# A helical minibinder against a Bacillus DUF2283 protein

The target is a DUF2283 domain-containing protein from Bacillus. Its binding site spans several strands and adjoining loops, where methionine and aromatic side chains lie among charged, mostly acidic, residues.

Target sequence: MNLITYDKEAKMGYIHLIPLYSNSHIEFTDELDENPKIMLDIDNQGRIVGIELFGELSNLLKEFVKQKKIYRKKMYEDKKIYSFRINSNSYLKTISLKGITFYFADEMYKEFLGFDIVEIEPYDKYVLDSMSY

Starting minibinder, 92 residues: GKAELREQFRENLIQIRRNFREQIFGVEDENPSDEIKELKSEMRKAMKEAEKLSDKQEASDDEEELRKLLKQIKEVRKKVDELSEQLDEARQ

A model of the two together, with the target as the first chain:
Amino acid sequence: MNLITYDKEAKMGYIHLIPLYSNSHIEFTDELDENPKIMLDIDNQGRIVGIELFGELSNLLKEFVKQKKIYRKKMYEDKKIYSFRINSNSYLKTISLKGITFYFADEMYKEFLGFDIVEIEPYDKYVLDSMSY
Amino acid sequence: GKAELREQFRENLIQIRRNFREQIFGVEDENPSDEIKELKSEMRKAMKEAEKLSDKQEASDDEEELRKLLKQIKEVRKKVDELSEQLDEARQ
Repeated sequence: MNLITYDKEAKMGYIHLIPLYSNSHIEFTDELDENPKIMLDIDNQGRIVGIELFGELSNLLKEFVKQKKIYRKKMYEDKKIYSFRINSNSYLKTISLKGITFYFADEMYKEFLGFDIVEIEPYDKYVLDSMSY
Repeated sequence: GKAELREQFRENLIQIRRNFREQIFGVEDENPSDEIKELKSEMRKAMKEAEKLSDKQEASDDEEELRKLLKQIKEVRKKVDELSEQLDEARQ
């Protein structure tokens, strides 16, 4: 299963937080308020199941398409979290939504750096571990 | 006003983006026919046009231009919907 998909011509990339073709039903789709090039798919349990990057932002996902492991497991305040980073740049801004923290390198939320799954309970830990280093 | 035009544009673009994801990322075509390959190619072109219109809409503060862009994104949405239906039929 590909965790990350990318189409250069369409300028679209997508990060799957649950297995592709799972029985989970997307309840709605909405843009991140601070950056409309980032779109979130949310299921009927209120969890984020996918993150879409649109336009030039999608290029960030190109080199991850073939990777089967994208997360680093970290301990933060005595909790295990799963961390995805596009690069090693320091962050300046964050947005926390539905147990996920999104990281940006700039004041205007244009340079997306990745995200942390901080509240892991809605997700299958076995699946997340299998996609982790 | 301008705010309403931007909101309508946003709604159309969200549906175009979601439809593309469902049809291209959400379906695995093993050994696709020439018809399916061509329909996917047309879908990618439509998505490229939608992205171009999105950039123009974000850069504009002119109400008349925003009205034109809304008309154009609605045309792209119609094309994407038609391609989606054709893809569904071709995959049967």

The binder's first helix lies across target Met12, Tyr14, Met39 and Phe54, with arginines reaching target Asp30, Glu31, Asp41 and Glu52. Its second helix runs from target Asp7 past Lys11 to Lys37.

All structures and effects here are computed, with each verdict resting on how a predicted interface scores and none on an experiment. Each step applies several changes to the current lead, the best binder so far, and they are retained only if the variant surpasses it.

## The strand surface and its bordering loops

The first step combines R18K, F25V and K48R. Binder Phe25 covers target Thr5, Tyr6, Asp7, Met12 and Tyr14, while Arg18 and Lys48 only graze the target. The predicted effect is strongly negative. Val25 keeps only target Thr5, binder Arg21 leaves Met12, and Arg48 meets target Glu9. The lost packing may matter in this combination, but the contacts single out no culprit.

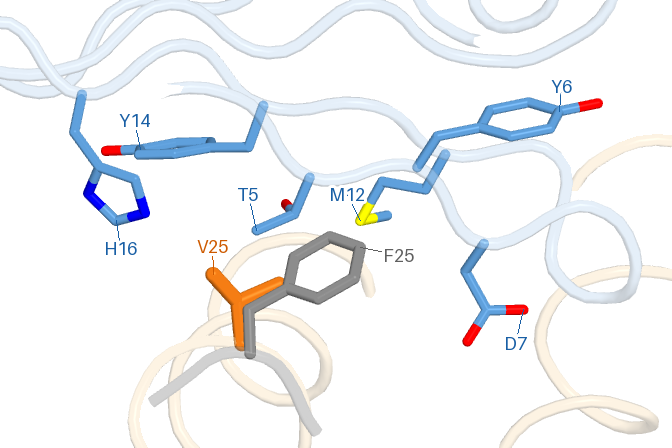
F25V, with the old side chain gray, the new one orange, and target residues including Thr5, Met12 and Tyr14 blue. Only one of the repeated predictions is pictured each time, with dashes for its possible hydrogen bonds; the text counts only contacts that most of the models share.

R18K is next joined by E51V and Q57F. On the second helix, Glu51 lies against target Lys11, Phe54 and Gly55, forming a salt bridge with the lysine; Gln57 has no steady partner. The variant is superior by the score and becomes the current lead. Val51 still meets target Lys11 and Phe54, and binder Ser54 also settles against Phe54, although Arg21 loses target Met12 and Glu52. A nonpolar valine plausibly suits the aromatic ring better than a carboxylate does.

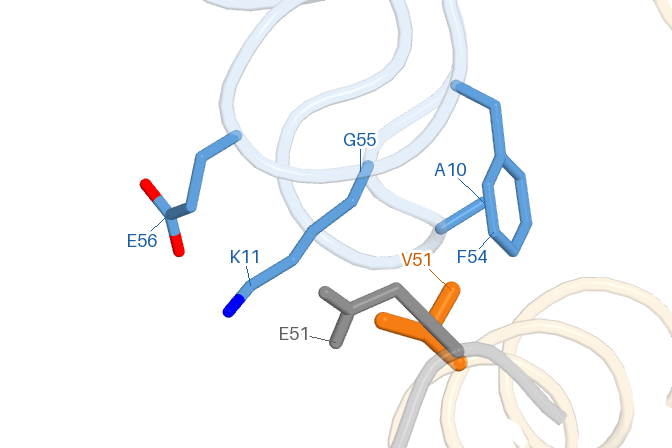
E51V beside target Lys11, Phe54 and Gly55.

The third step makes K18Q, F25Y, E28K and S54P. Binder Phe25 covers the strand surface and Ser54 touches target Phe54, while Lys18 and the loop residue Glu28 are peripheral. Together they are predicted to be very damaging. Gln18 and Tyr25 hydrogen-bond to target Thr29 and Asp7 respectively, but binder Arg17 loses Glu31 and Pro36. Proline, which lacks a backbone NH, may also distort the second helix.

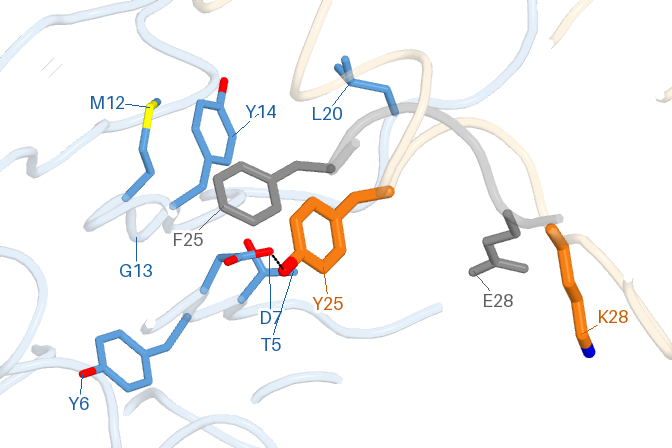
F25Y and E28K with target Thr5, Asp7, Tyr14 and Leu20.

I14L, R17Q and M47F alter the middle of the interface. Binder Arg17 pairs with target Glu31 and Glu52, Ile14 rests on Glu31 and Met39, and Met47 contacts Ala10, Met12 and Phe54. The variant is far inferior by the score and cannot be placed reliably. Neutral glutamine cannot reproduce the salt bridges, a likely contributor.

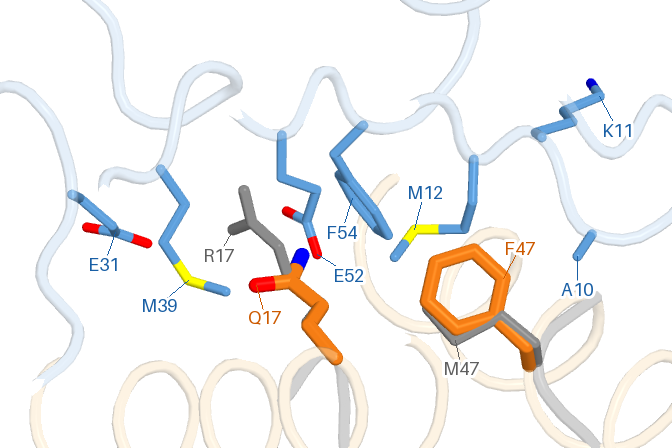
R17Q and M47F, laid onto the earlier design's pose, near target Met12, Glu31, Glu52 and Phe54.

The fifth step brings F25V, M47A and K48R, trimming two binder side chains that touch target Met12 and replacing a lysine that skims Glu9 and Ala10. The set is predicted to be harmless but no improvement, so the current lead stands. Val25 touches target Tyr14, Ala47 keeps Ala10 and Met12, and Arg48 hydrogen-bonds to the Glu9 backbone, though close to the like-charged Lys11. Gains along this loop may offset the lost aromatic packing.

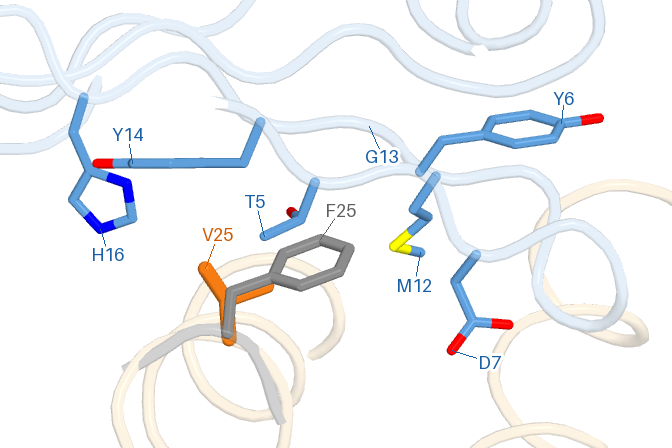
F25V with target Thr5, Met12 and Tyr14.

I14L, K45F, M47R and E58Q follow. Besides the packing residues Ile14 and Met47, they replace binder Lys45, marginally near target Glu9, and Glu58, which pairs with target Lys37. They are predicted to destabilize the complex severely, and no dependable arrangement emerges. A charge at position 47, facing nonpolar residues, is one possible cause.

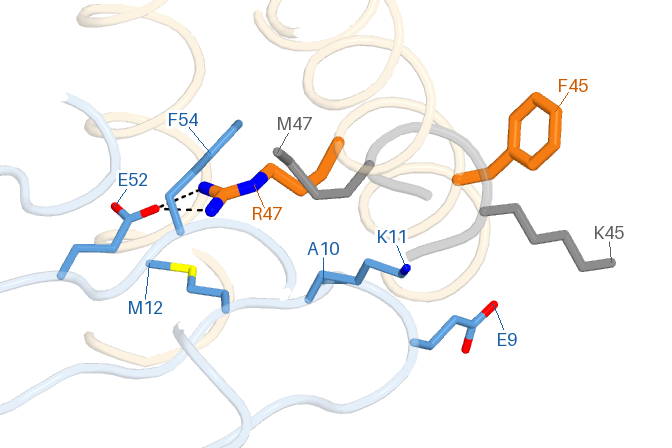
M47R and K45F near target Glu9, Ala10, Met12 and Phe54.

The seventh step combines E11K, G26S, M47A and K48R. Binder Glu11 has no lasting contact, Gly26 brushes target Leu20, and Met47 and Lys48 face the target's Ala10 loop. The combination is predicted to be advantageous, and all four changes are carried forward. Ala47 retains target Ala10 and Met12, Arg48 extends along Glu9 to Lys11, and Ser26 stays marginal. A small residue beside a long arginine may fit this loop well, although neither is tested alone.

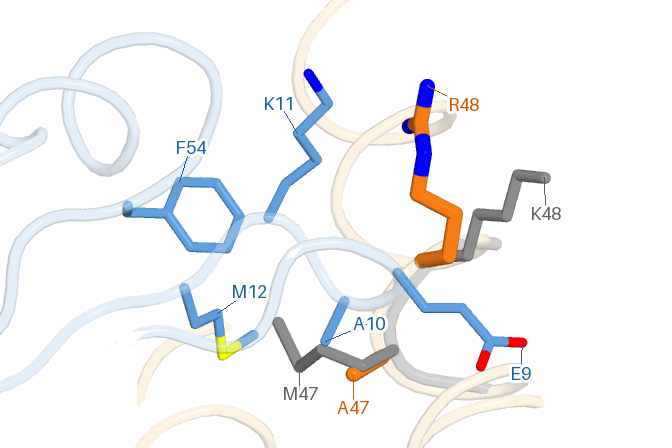
M47A and K48R against target Glu9, Ala10, Lys11 and Met12.

## The central patch around target Met12 and Tyr14

R17Y, F20Y, R21M and R48K come next. Binder Arg17 bridges target Glu31 and Glu52, Phe20 sits on Asp7, Ala10 and Met12, Arg21 pairs with Asp41, and Arg48 lines the Glu9 loop. The predicted effect is sharply negative, and the binding geometry is unresolved. Removing two positive charges opposite an acidic surface probably contributes.

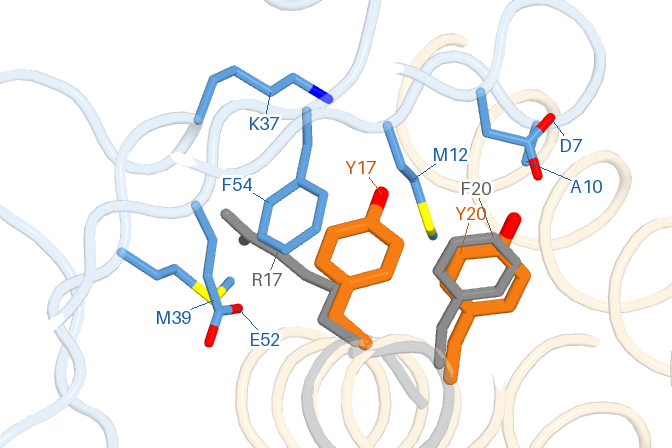
R17Y and F20Y with target Asp7, Met12, Met39 and Glu52.

The ninth step introduces L13Y, R21W, I24Q and F25Y along the first helix. Binder Leu13 touches target Phe54, Arg21 and Phe25 share Tyr14, and Ile24 grazes Asp7. By the score, the result is inferior. Tyr13 and Trp21 both hydrogen-bond to target Glu52, and Tyr25 to Asp7, but the binder shifts: its Ile14 leaves target Glu31 and Met39, and Arg17 loses Glu31. The larger rings seem to gain contacts at their neighbors' expense.

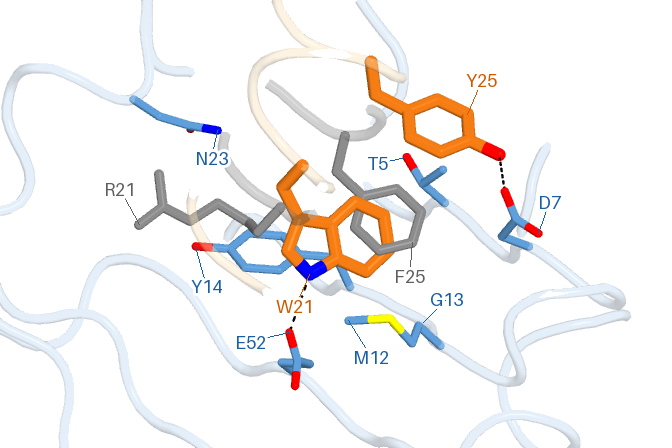
F25Y and R21W beside target Thr5, Asp7, Tyr14 and Glu52.

Of the binder residues replaced by I24M, F25V, K52D and D81E, only Phe25 engages the target substantially, covering the strands and making a backbone hydrogen bond to His16. These changes are predicted to be helpful and pass into the current lead. Val25 touches only target Tyr14, but binder Arg21 gains Ile26, Glu28 gains Met1, and Arg48 bonds to the Glu9 backbone. The benefit may lie in these indirect adjustments, since the new side chains' own contacts do not explain it.

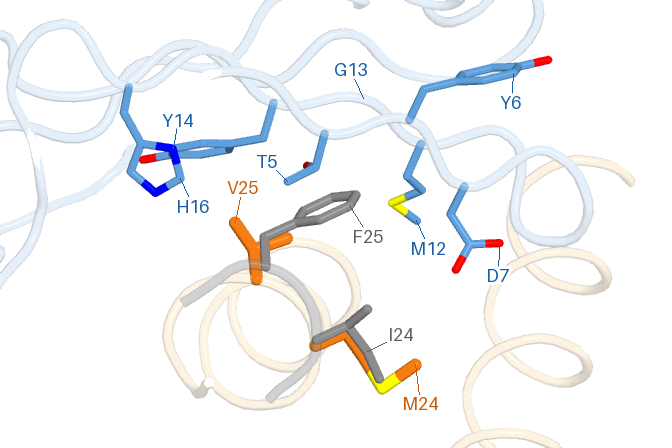
F25V and I24M near target Asp7, Tyr14 and His16.

## The acidic groups flanking the patch

The eleventh step makes R10I, R17Y, R48W and V51G. Binder Arg10 and Arg17 between them pair with target Asp30, Glu31 and Glu52, Arg48 holds the Glu9 backbone, and Val51 contacts Lys11, Phe54 and Gly55. The set is predicted to be highly harmful. Ile10, Tyr17 and Trp48 preserve some packing but none of those polar bonds, and Gly51 scarcely reaches the target. Nonpolar contact apparently cannot replace charge pairing here.

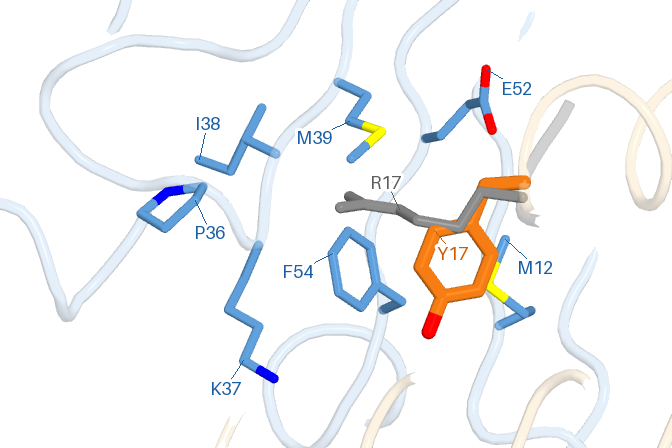
R17Y among target Met12, Met39, Glu52 and Phe54.

R17W, K18Q, R21Y and R44H replace four basic binder residues. Arg17 serves the two target glutamates, Lys18 touches Thr29, Arg21 pairs with Asp41, and Arg44 with Asp7. This variant is far inferior by the score, and its position on the target is uncertain. Lost charge complementarity is the likeliest reading.

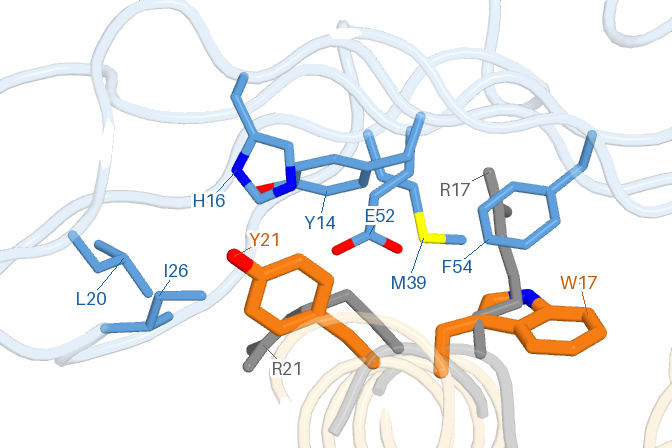
R17W and R21Y with target Tyr14, Ile26, Met39 and Glu52.

With R10N, V25L and R44L, the changes fall on the binder's salt bridges to target Asp30, Glu31 and Asp7, and on its valine against Tyr14. They are predicted to destabilize the complex greatly. Leu25 reaches target Thr5 and Met12, and binder Arg48 pairs with Glu9, but Asn10 and Leu44 largely disengage. The new contacts seem insufficient to replace the outer salt bridges.

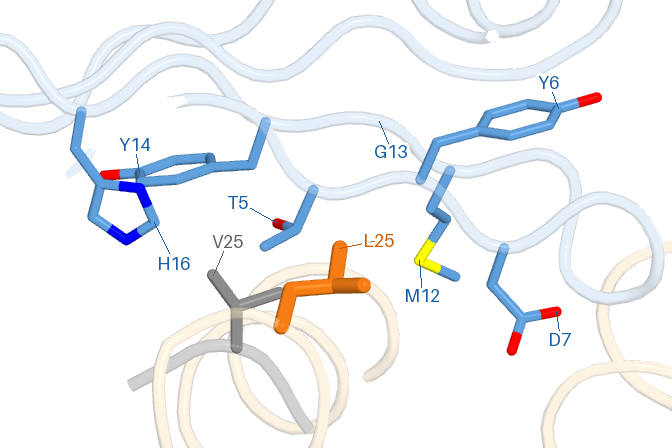
V25L beside target Thr5, Met12 and Tyr14.

The fourteenth step combines I14Y, R17N, R44N and R48W. Binder Ile14 and Arg17 share target Glu31 and Met39, while Arg44 and Arg48 share Glu9. The predicted effect is heavily negative, with no trustworthy placement. Asparagine is probably too short, as well as uncharged, to stand in for either arginine.

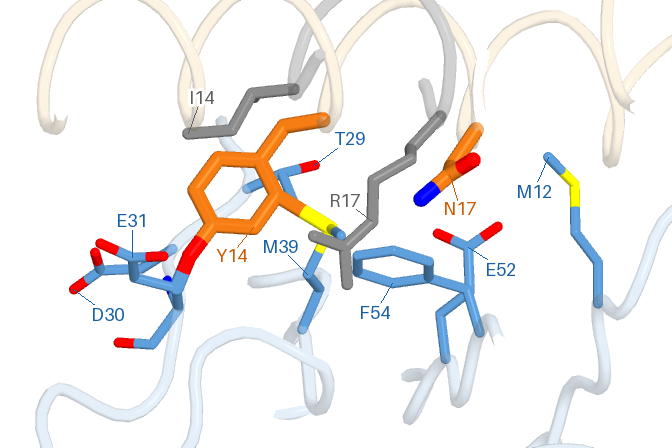
R17N and I14Y near target Glu31, Met39 and Glu52.

## The face formed by target Lys37, Met39 and Phe54

R17V, K18L, V25Q and V51Y replace binder residues lying on target Met39, Thr29, Tyr14 and Phe54 respectively. The combination is predicted to be very harmful. Leu18 and Tyr51 keep their predecessors' partners, and Gln25 hydrogen-bonds to target Glu52. Val17 still touches target Met39, Glu52 and Phe54 but makes no salt bridges or backbone bonds, suggesting that packing is only part of the arginine's role.

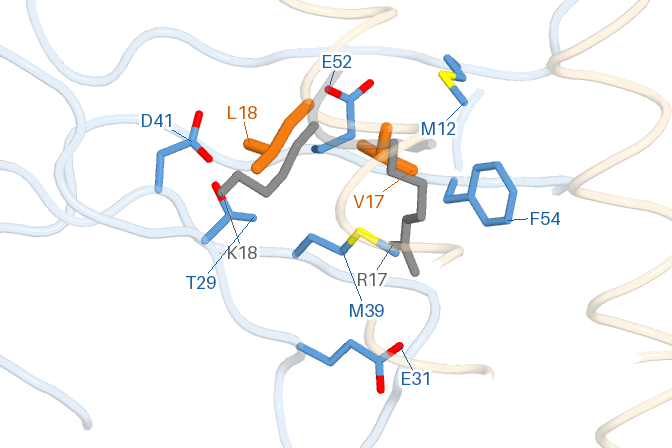
R17V and K18L with target Thr29, Glu31, Met39 and Glu52.

The sixteenth step brings L13Y, R17W, V51H and D55Y. Binder Leu13, Arg17 and Val51 surround target Phe54, and Asp55 pairs with Lys37. The variant is greatly inferior by the score and finds no convincing orientation. Four added rings may crowd this face while also removing salt bridges.

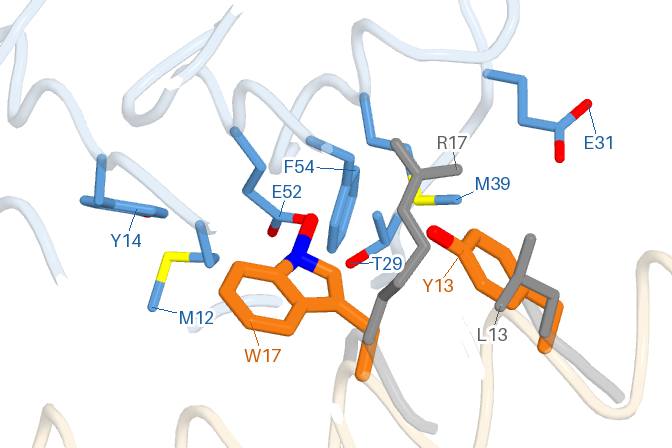
R17W and L13Y near target Met12, Met39, Glu52 and Phe54.

I14K, K18V, A47W and D55W affect both contacting helices. Binder Ile14 rests on target Glu31 and Met39, Lys18 on Thr29 and Ala47 on Ala10, while Asp55 pairs with Lys37. The changes are predicted to be severely damaging, leaving the contacts too uncertain to read. A charge beside target Met39 and two bulky tryptophans are plausible liabilities.

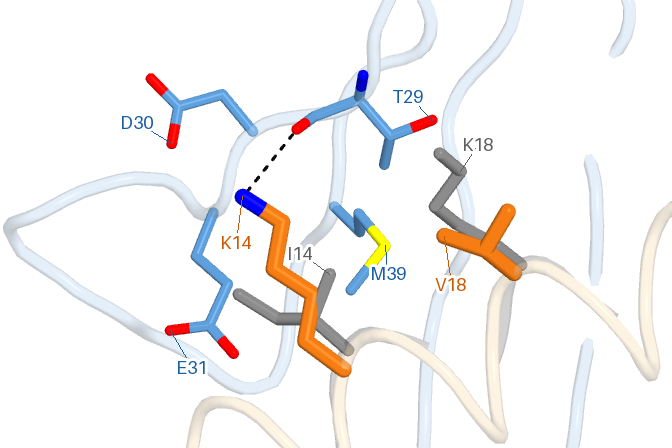
I14K and K18V beside target Thr29, Asp30, Glu31 and Met39.

R10H, F20I and V51F replace the binder's arginine at target Asp30 and Glu31, its ring over Asp7, Ala10 and Met12, and its valine between Lys11 and Phe54. The predicted effect is strongly negative. His10 forms neither salt bridge, Ile20 retains only target Met12, and Phe51 loses Lys11. The penalty may be shared among all three.

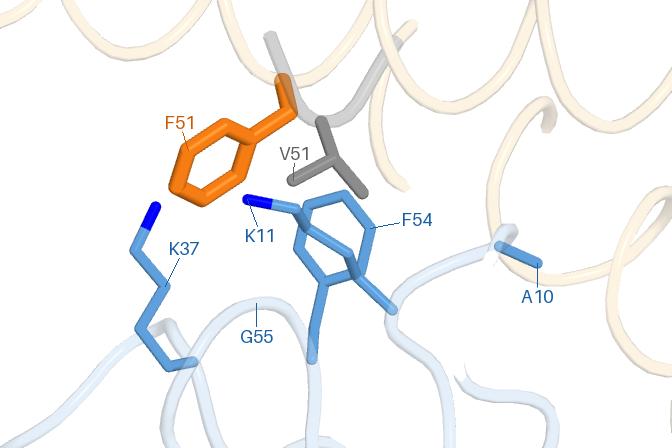
V51F with target Lys11, Lys37, Phe54 and Gly55.

## The interface as a whole

The best design comes from the tenth step and carries E11K, R18K, I24M, F25V, G26S, M47A, K48R, E51V, K52D, Q57F and D81E. It is far superior to the start by the score, and its interface is predicted with confidence.

Final sequence: GKAELREQFRKNLIQIRKNFREQMVSVEDENPSDEIKELKSEMRKAAREAVDLSDKFEASDDEEELRKLLKQIKEVRKKVEELSEQLDEARQ

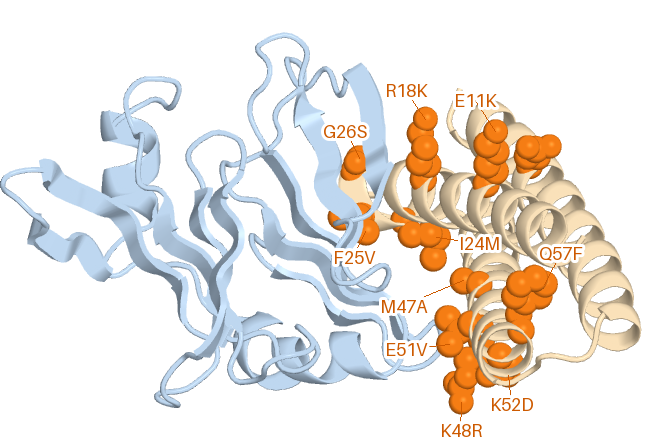
The final complex, with the target pale blue, the binder pale orange, and side chains that differ from the start as orange spheres.

Because changes always arrive in groups, preferences at single positions remain inferences. Context also matters: all three changes from the unfavorable first step appear in the best design.

The predictions favor arginines facing the target's acids: binder Arg10 at Asp30 and Glu31, Arg21 at Asp41, Arg44 at Asp7, and Arg17 at Glu31 and Glu52. Arg17 also bonds to the target backbone at Pro36 and Lys37, and every variant lacking it scores far worse. At the edges, binder Arg48 follows the target's Glu9 loop, while Asp55 and Glu58 pair with target Lys37.

Between these charges, the predictions favor closely fitted nonpolar residues: binder Leu13 and Val51 on target Phe54, Ile14 on Met39, Phe20 on Ala10 and Met12, and a small Ala47 on Ala10. Valine suffices at binder position 25 in this setting. They disfavor combinations that remove the salt-bridging arginines, replace Ile14 or Phe20, put proline in the second helix or a charge at 47, or place aromatic rings at binder positions 13, 47, 51 or 55.